Designing a minibinder against a bacterial helix-turn-helix protein

The target is a bacterial helix-turn-helix domain-containing protein, with the sequence MHEIMNAKGGQDTSRALLSGWISRADLAQELEVTEGTLRRWTLERWGPPCIRAGRKIYYRRSAVIEWLEDQEAADLRRARRGARR

The starting design is a helical minibinder of 93 residues: SHLSPEAREEIRELRERLEDLADEVEWDLLERRDEEGGISERERRQYIEMLEMLDYLIDIVDNGGALSERVRRMIERAIERIRRALERLIRGQ

The two are predicted to dock like this:
């Protein structure tokens, strides 16, 4: 979670790098959840990491994908354990 | 339903203001929780109460269709109260 704080100075993240980033509003839309859900995940120290640039919250797309892959792997392990009977 | 383009834009702008404020409250809580000394239980509850009220207001905007003027003004007053409360928390007042 402390990595979230490293982006507070975010002046250089806005132009050349935005293609690899997604706003909280757009991520919520892509995942079909609310922005409040994403906020709750962050407060619970769960979900993909995010940064604040100015007054907006951004997620690195690669980190979102990695997080989703981790969730998929965890779900498969639970399903395989449940199915072993 | 047939909301005018102006009504739809007003709703979108109000929703954006609510979400931006919720992000601001969240981030201030995260920063203060991580600072040396942390945050008092009383202060933590105040942040959580603000976030809960903002979630409630966003739900009203998302589910209400056209907002009556009375409801819109209530939301705007709630936004102002939350901003003042956040400023007091930041200043240690």
């Amino acid at each position: 979670m402390h990595e979230i704080m490293n982006a507070k100075g975010g002046q250089d993240t806005s132009r050349a790098l935005l293609s690899g980033w997604i706003s909280r509003a757009d991520l919520a839309q892509e995942l079909e959840v609310t922005e409040g859900t994403l906020r709750r995940w962050t407060l619970e120290r769960w979900g993909p990491p995010c940064i604040r640039a100015g007054r907006k919250i951004y997620y690195r797309r690669s980190a979102v994908i990695e997080w989703l892959e981790d969730q998929e792997a965890a779900d498969l392990r639970r399903a395989r354990r449940g199915a072993r009977r | 339903s047939h909301l005018s383009p102006e009504a739809r834009e007003e709703i979108r702008e109000l929703r954006e203001r609510l979400e931006d404020l919720a992000d601001e409250v969240e981030w201030d809580l995260l920063e203060r929780r991580d600072e040396e000394g942390g945050i008092s239980e009383r202060e933590r509850r105040q942040y959580i109460e603000m976030l809960e009220m903002l979630d409630y207001l966003i739900d009203i905007v998302d589910n209400g269709g056209a907002l009556s003027e009375r409801v819109r003004r209530m939301i705007e007053r709630a936004i102002e109260r939350i901003r003042r409360a956040l400023e007091r928390l930041i200043r240690g007042q």

The binder lays its first helix across a largely basic face of the target. At one end of the contact, binder R15 forms a salt bridge with target E35, while binder E16 and D20 pair with target K56. In the middle, binder E19, A22, D23 and E26 gather around target R39, with D23 and E26 also reaching target R24. Binder W27 lies against target C50, I51, R52 and I57, and binder L30 and R33 meet target L43.

Every structure and every change in binding described here is computed, and none is measured. Each candidate is made by editing the running best, initially the starting design, and is compared with it. Edits always name binder residues.

1. The first candidate is R15Q/D20K, which alters the salt bridges from R15 to target E35 and from D20 to target K56. With these edits introduced, the predicted affinity falls. The binder has no reliable placement, so its new contacts are unknown. Glutamine gives up a charge pair and lysine faces a like charge, and either could be responsible.

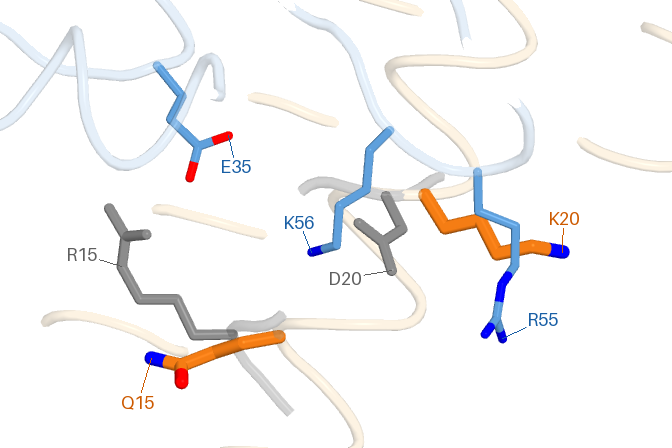
R15Q and D20K beside target E35, R55 and K56, with old side chains in gray, new ones in orange and target residues in blue. Throughout, dashed lines are the polar contacts of just the one model drawn; some don't hold up in repeat predictions, and the text doesn't count them.

2. In E16I/A22K, the original glutamate pairs with target K56 and the alanine rests against target R39. The computation predicts weaker binding and leaves the pose uncertain. Isoleucine cannot make a salt bridge, and lysine brings length and positive charge next to an arginine, so both edits are plausible liabilities.

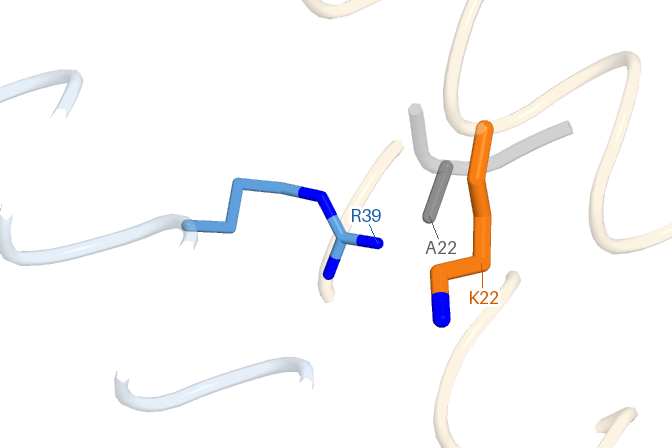
A22K beside target R39.

3. A22Q/E24K changes the same alanine, along with a glutamate that grazes target R52. Once these edits are made, the binder is expected to grip more loosely than the running best. No dependable arrangement emerges. Glutamine may crowd target R39, or lysine may be repelled by target R52.

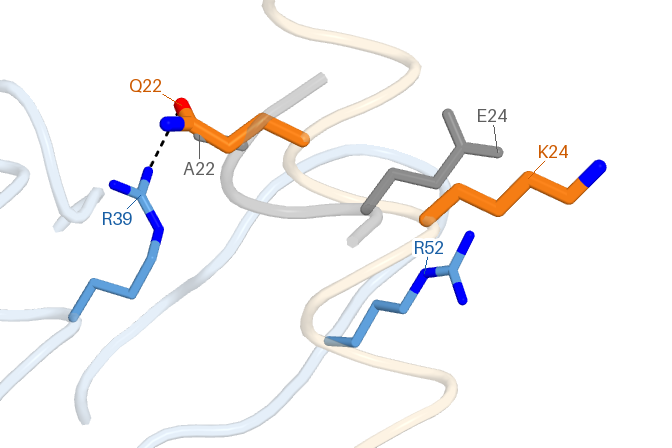
A22Q and E24K with target R39 and R52.

4. Next comes E26K/D34E. E26 forms salt bridges with target R24 and R39 and lies against target R39 and L43, whereas D34 only brushes target R45. The modelled binder holds the target less firmly, and its position is unresolved. Charge reversal beside the arginines looks more disruptive than lengthening a peripheral acid, though this pair cannot separate the effects.

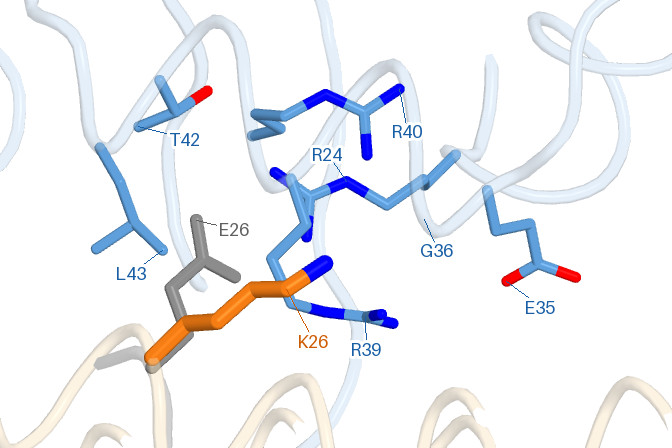
E26K, overlaid on the earlier design's pose, among target R24, R39, L43 and their neighbours.

5. A22G/L51A trims the alanine against target R39 and a second-helix leucine that lightly touches target R39 and L43. The edits weaken predicted binding, with no trustworthy pose to inspect. Glycine tends to destabilize a helix, and shortening the leucine may remove support behind the binding face.

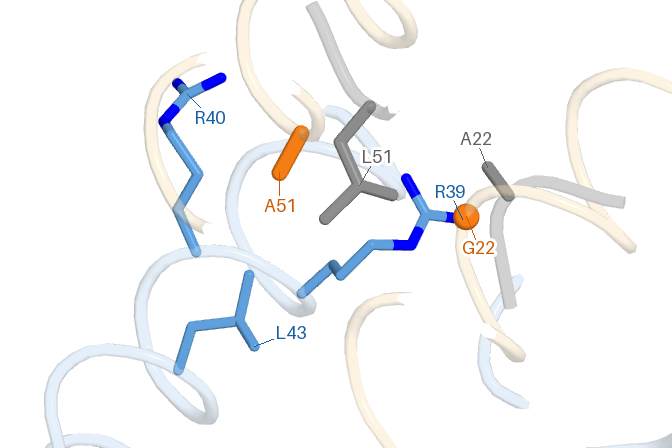
A22G and L51A near target R39, R40 and L43.

6. E16V/E26K replaces the acid paired with target K56 and the acid paired with target R24 and R39. Computed affinity drops, and the binder finds no clear position. Both edits make the helix less negative, which probably suits this basic surface poorly.

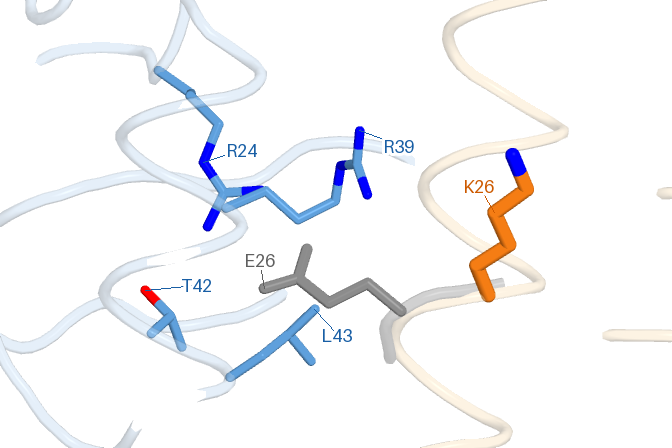
E26K with target R24, R39, T42 and L43.

7. A22W/E31L changes the alanine beside target R39 and a glutamate with no lasting target contact. The prediction is for weaker binding, again without a settled pose. Tryptophan may be too large here. Lysine, glutamine, glycine and tryptophan at 22 have all appeared in weaker candidates, suggesting a small, helix-friendly residue fits best, although each came with another edit.

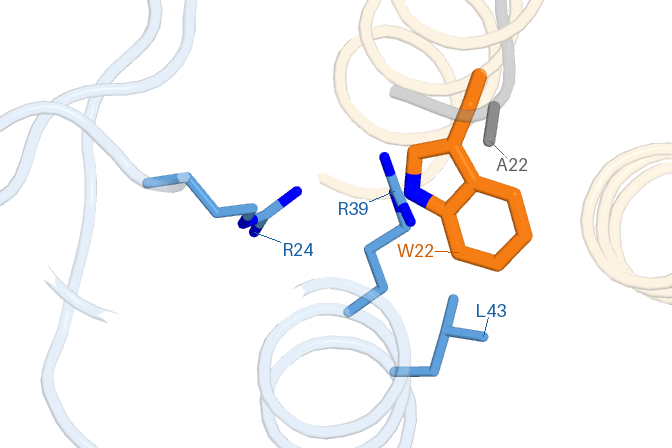
A22W near target R24, R39 and L43.

8. E26K now appears alone, replacing the glutamate that bridges to target R24 and R39. The binder is expected to grip more loosely than the running best, and its placement is uncertain. This edit is therefore enough to account for a loss in candidates 4 and 6. Repulsion between lysine and the target's arginines is the likely cause.

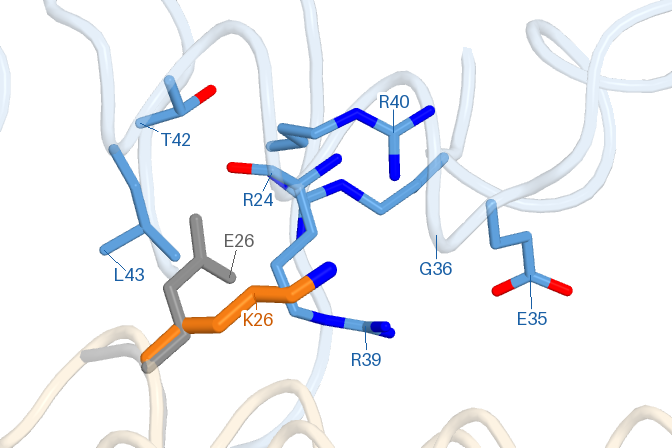
E26K, set onto the earlier design's pose, with target R24, R39, L43 and nearby residues.

9. In E16L/R33T, E16 is the partner of target K56, and R33 donates a hydrogen bond to the backbone of target L43 while sitting near the like-charged target R45. The modelled hold is less firm, and no reliable complex forms. Leucine cannot pair with lysine, and threonine is probably too short to reach the backbone, which may outweigh any relief of repulsion.

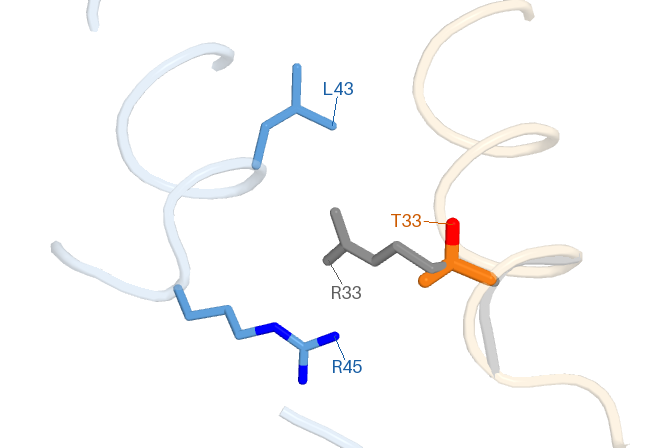
R33T, overlaid on the earlier design's pose, beside target L43 and R45.

10. M74A shortens a third-helix methionine that has no persistent contact with the target. The edit greatly strengthens predicted binding and is carried forward as the running best. Alanine makes no steady contact either, so the interface does not explain the gain. It may reflect a change in how the binder's own helices fit together.

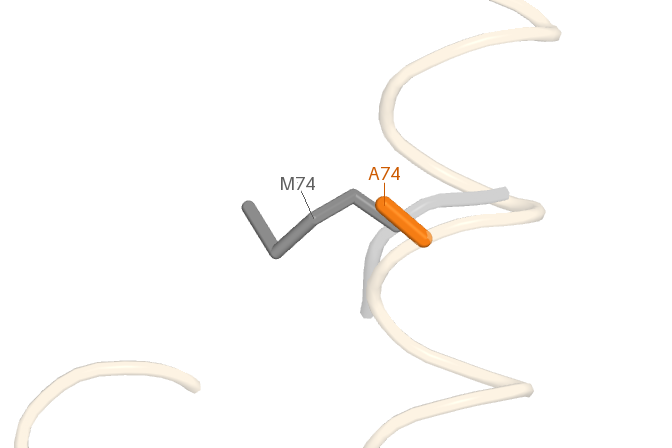
M74A, with no target residue near enough to be drawn.

11. L29I/L51F changes a leucine that, in the running best, lies against target L43, and the leucine that skims target R39 and L43. Predicted affinity falls sharply, and the pose becomes uncertain. Both replacements are hydrophobic, so shape is the likelier problem: isoleucine branches close to the backbone, and phenylalanine adds a rigid ring.

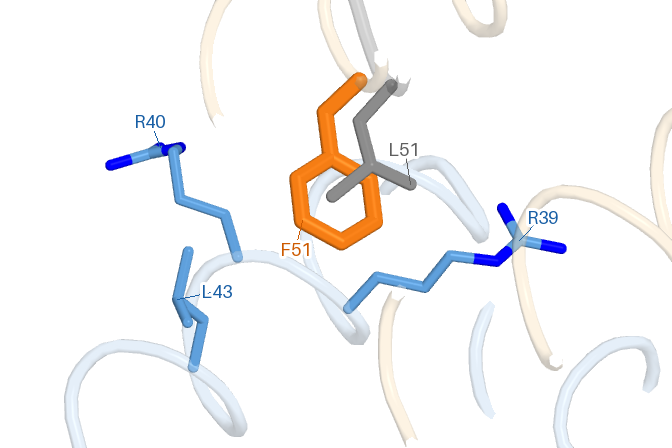
L51F near target R39, R40 and L43.

12. In D20Y/E26D, D20 pairs with target K56, while E26 now bridges to target R24 and lies against target R39 and L43. The computation predicts much weaker binding and gives no dependable placement. Tyrosine removes a charge pair, and aspartate keeps its charge but is shorter and less favorable in a helix. Either may contribute.

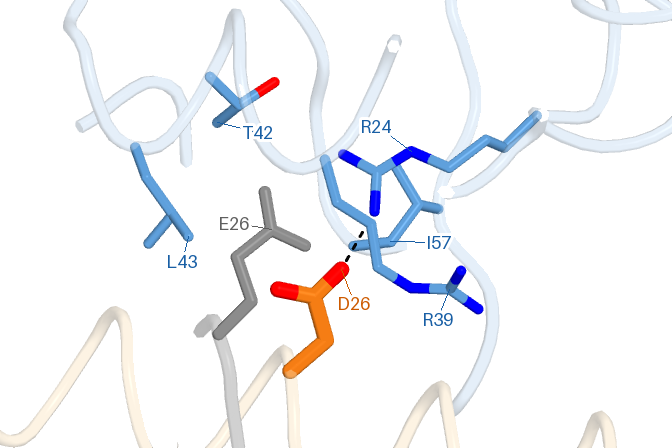
E26D among target R24, R39, T42, L43 and I57.

13. E26A/L29M changes that same glutamate and the leucine against target L43. The binder is expected to grip more tightly, and this candidate becomes the running best. A26 still nestles against target R39 and L43, and M29 keeps the contact with target L43. The salt bridge to target R24 is thus dispensable in this pairing. A compact, helix-favoring alanine may fit better than the charged residues tried at 26, or flexible methionine may supply the gain.

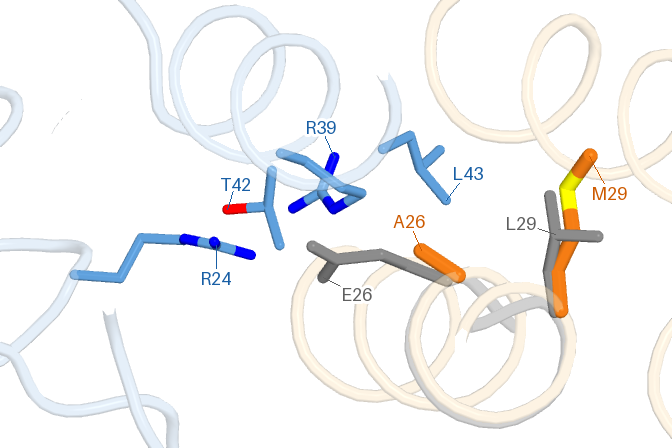
E26A and L29M with target R24, R39, T42 and L43.

14. L51V alone shortens the leucine at the fringe of target R39 and L43. The modelled binder holds the target far less firmly. V51 actually sits more closely against both residues, and binder R33 gains contact with target R45. However, binder D20 loses its salt bridge to target K56, and binder E24 leaves target R52. The smaller side chain seems to let the binder shift, gaining locally at a cost elsewhere.

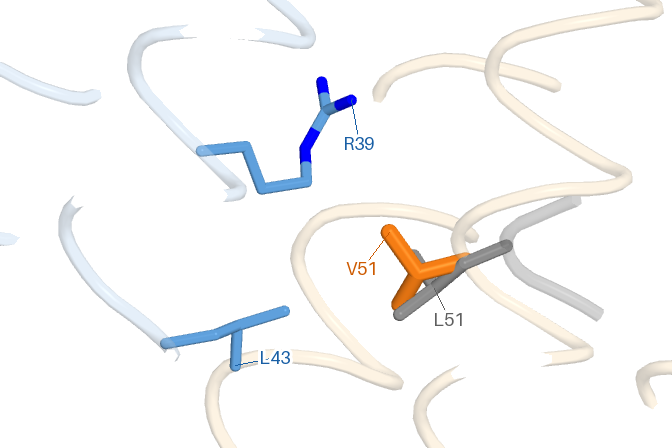
L51V beside target R39 and L43.

15. E16K/D23H changes the partner of target K56 and a central aspartate. D23 bridges to target R24 and R39 and touches target I57, despite lying near the acidic target E35. The edits greatly weaken predicted binding and leave the pose unresolved. Lysine probably repels target K56, and mostly neutral histidine is a poor substitute for an acid between arginines.

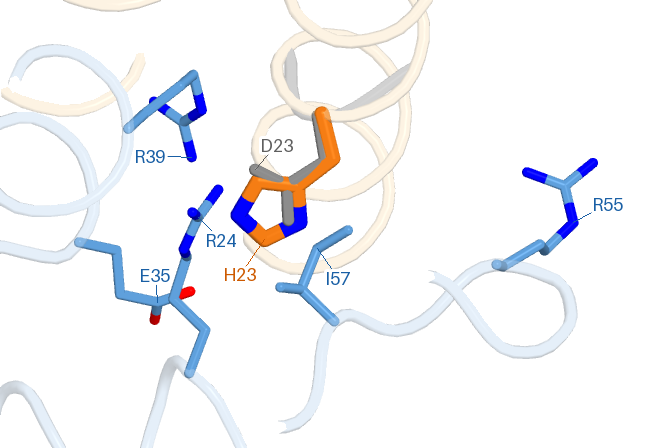
D23H, placed on the earlier design's pose, with target R24, E35, R39, R55 and I57.

16. In R15K/E24A, the arginine pairs with target E35 and the glutamate lies against target R52. Computed affinity rises, and both edits are carried forward. K15 and A24 only graze those partners, while binder D20 gains close contact with target K56. Easing these edge contacts may let the helix seat better, but neither edit can be credited alone.

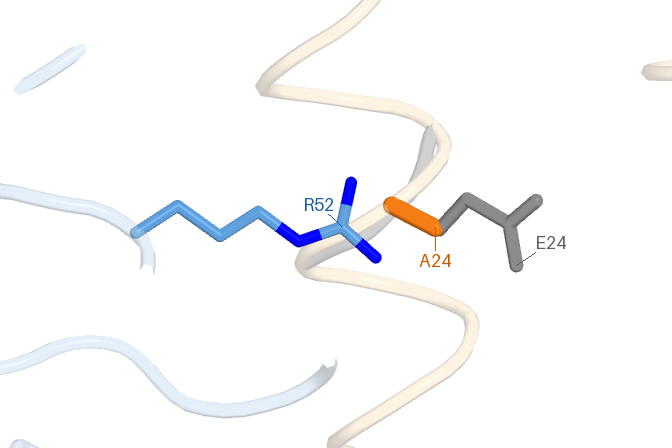
E24A beside target R52.

17. R91A replaces an arginine near the end of the third helix that makes no regular target contact. Binding is predicted to stay about the same, so the running best is kept. Alanine also stays clear of the target, consistent with a position that matters little to the interface.

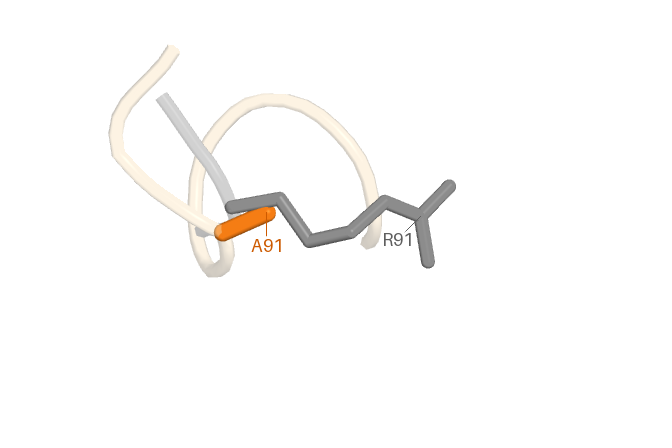
R91A, with no target residue within drawing distance.

18. E16D/D23Y shortens the acid paired with target K56 and replaces the aspartate between target R24 and R39. The binder is expected to grip far more loosely than the running best, and it cannot be placed with confidence. Like histidine, tyrosine puts a ring where a small anion sat, which probably disrupts the central salt bridges. The shorter reach at 16 may also matter.

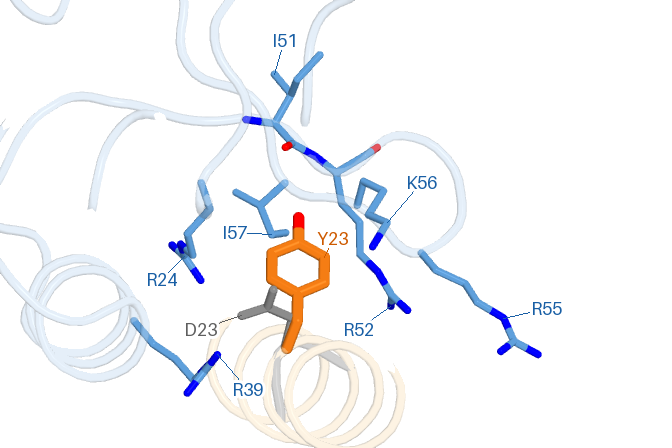
D23Y, overlaid on the earlier design's pose, with target R24, R39, I57 and surrounding residues.

19. E19L changes a glutamate that bridges to target R39 while pressing against the like-charged target E35. The modelled binder holds the target less firmly, and the edit is not kept. L19 still touches target E35, and binder L30 gains contact with target T42, but the salt bridge is gone and binder D20 sits less snugly against target K56. Attraction to the arginine appears to be worth more than relief from the neighbouring acid.

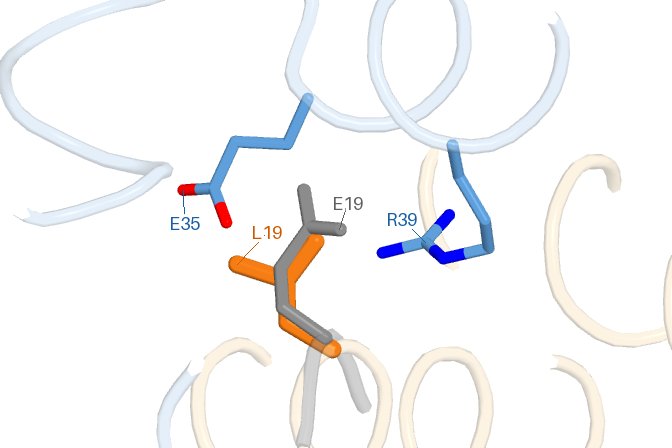
E19L with target E35 and R39.

The best design overall is candidate 16, which carries R15K/E24A/E26A/L29M/M74A. Its predicted binding is far stronger than that of the starting design, and its interface is modelled with confidence.

Its sequence is SHLSPEAREEIRELKERLEDLADAVAWDMLERRDEEGGISERERRQYIEMLEMLDYLIDIVDNGGALSERVRRAIERAIERIRRALERLIRGQ

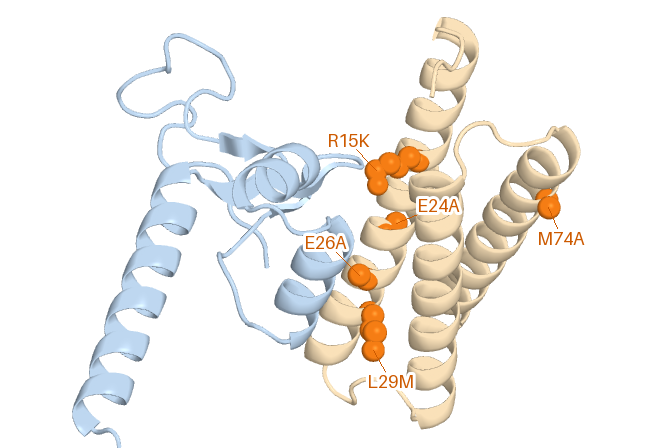
The final complex, with the target in pale blue, the binder in pale orange and side chains that differ from the start as orange spheres.

For this target, the predictions favor a helix that presents acids to the basic residues. Binder E19 and D23 pair with target R39, D23 also with target R24, and binder E16 and D20 with target K56. Of these, only E19 is tested alone. In the final model, binder D34 and D55 add salt bridges to target R45 and R40.

Alongside the acids, the predictions favor alanine at binder positions 22 and 26, against target R39. Binder W27 covers target C50, I51, R52 and I57, though it is never varied, and binder R33 has the length to reach the backbone of target L43. Leucine fares best at 51. K15, A24 and M29 belong to favorable pairs of edits, while alanine at 74 helps on its own, away from the interface.

The predictions disfavor lysine at 26, leucine at 19 and valine at 51. Less certainly, they argue against rings at 20 or 23, bulk or glycine at 22, and replacing E16. A salt bridge in the model is not always needed, since those from binder positions 15 and 26 are lost in candidates predicted to bind better.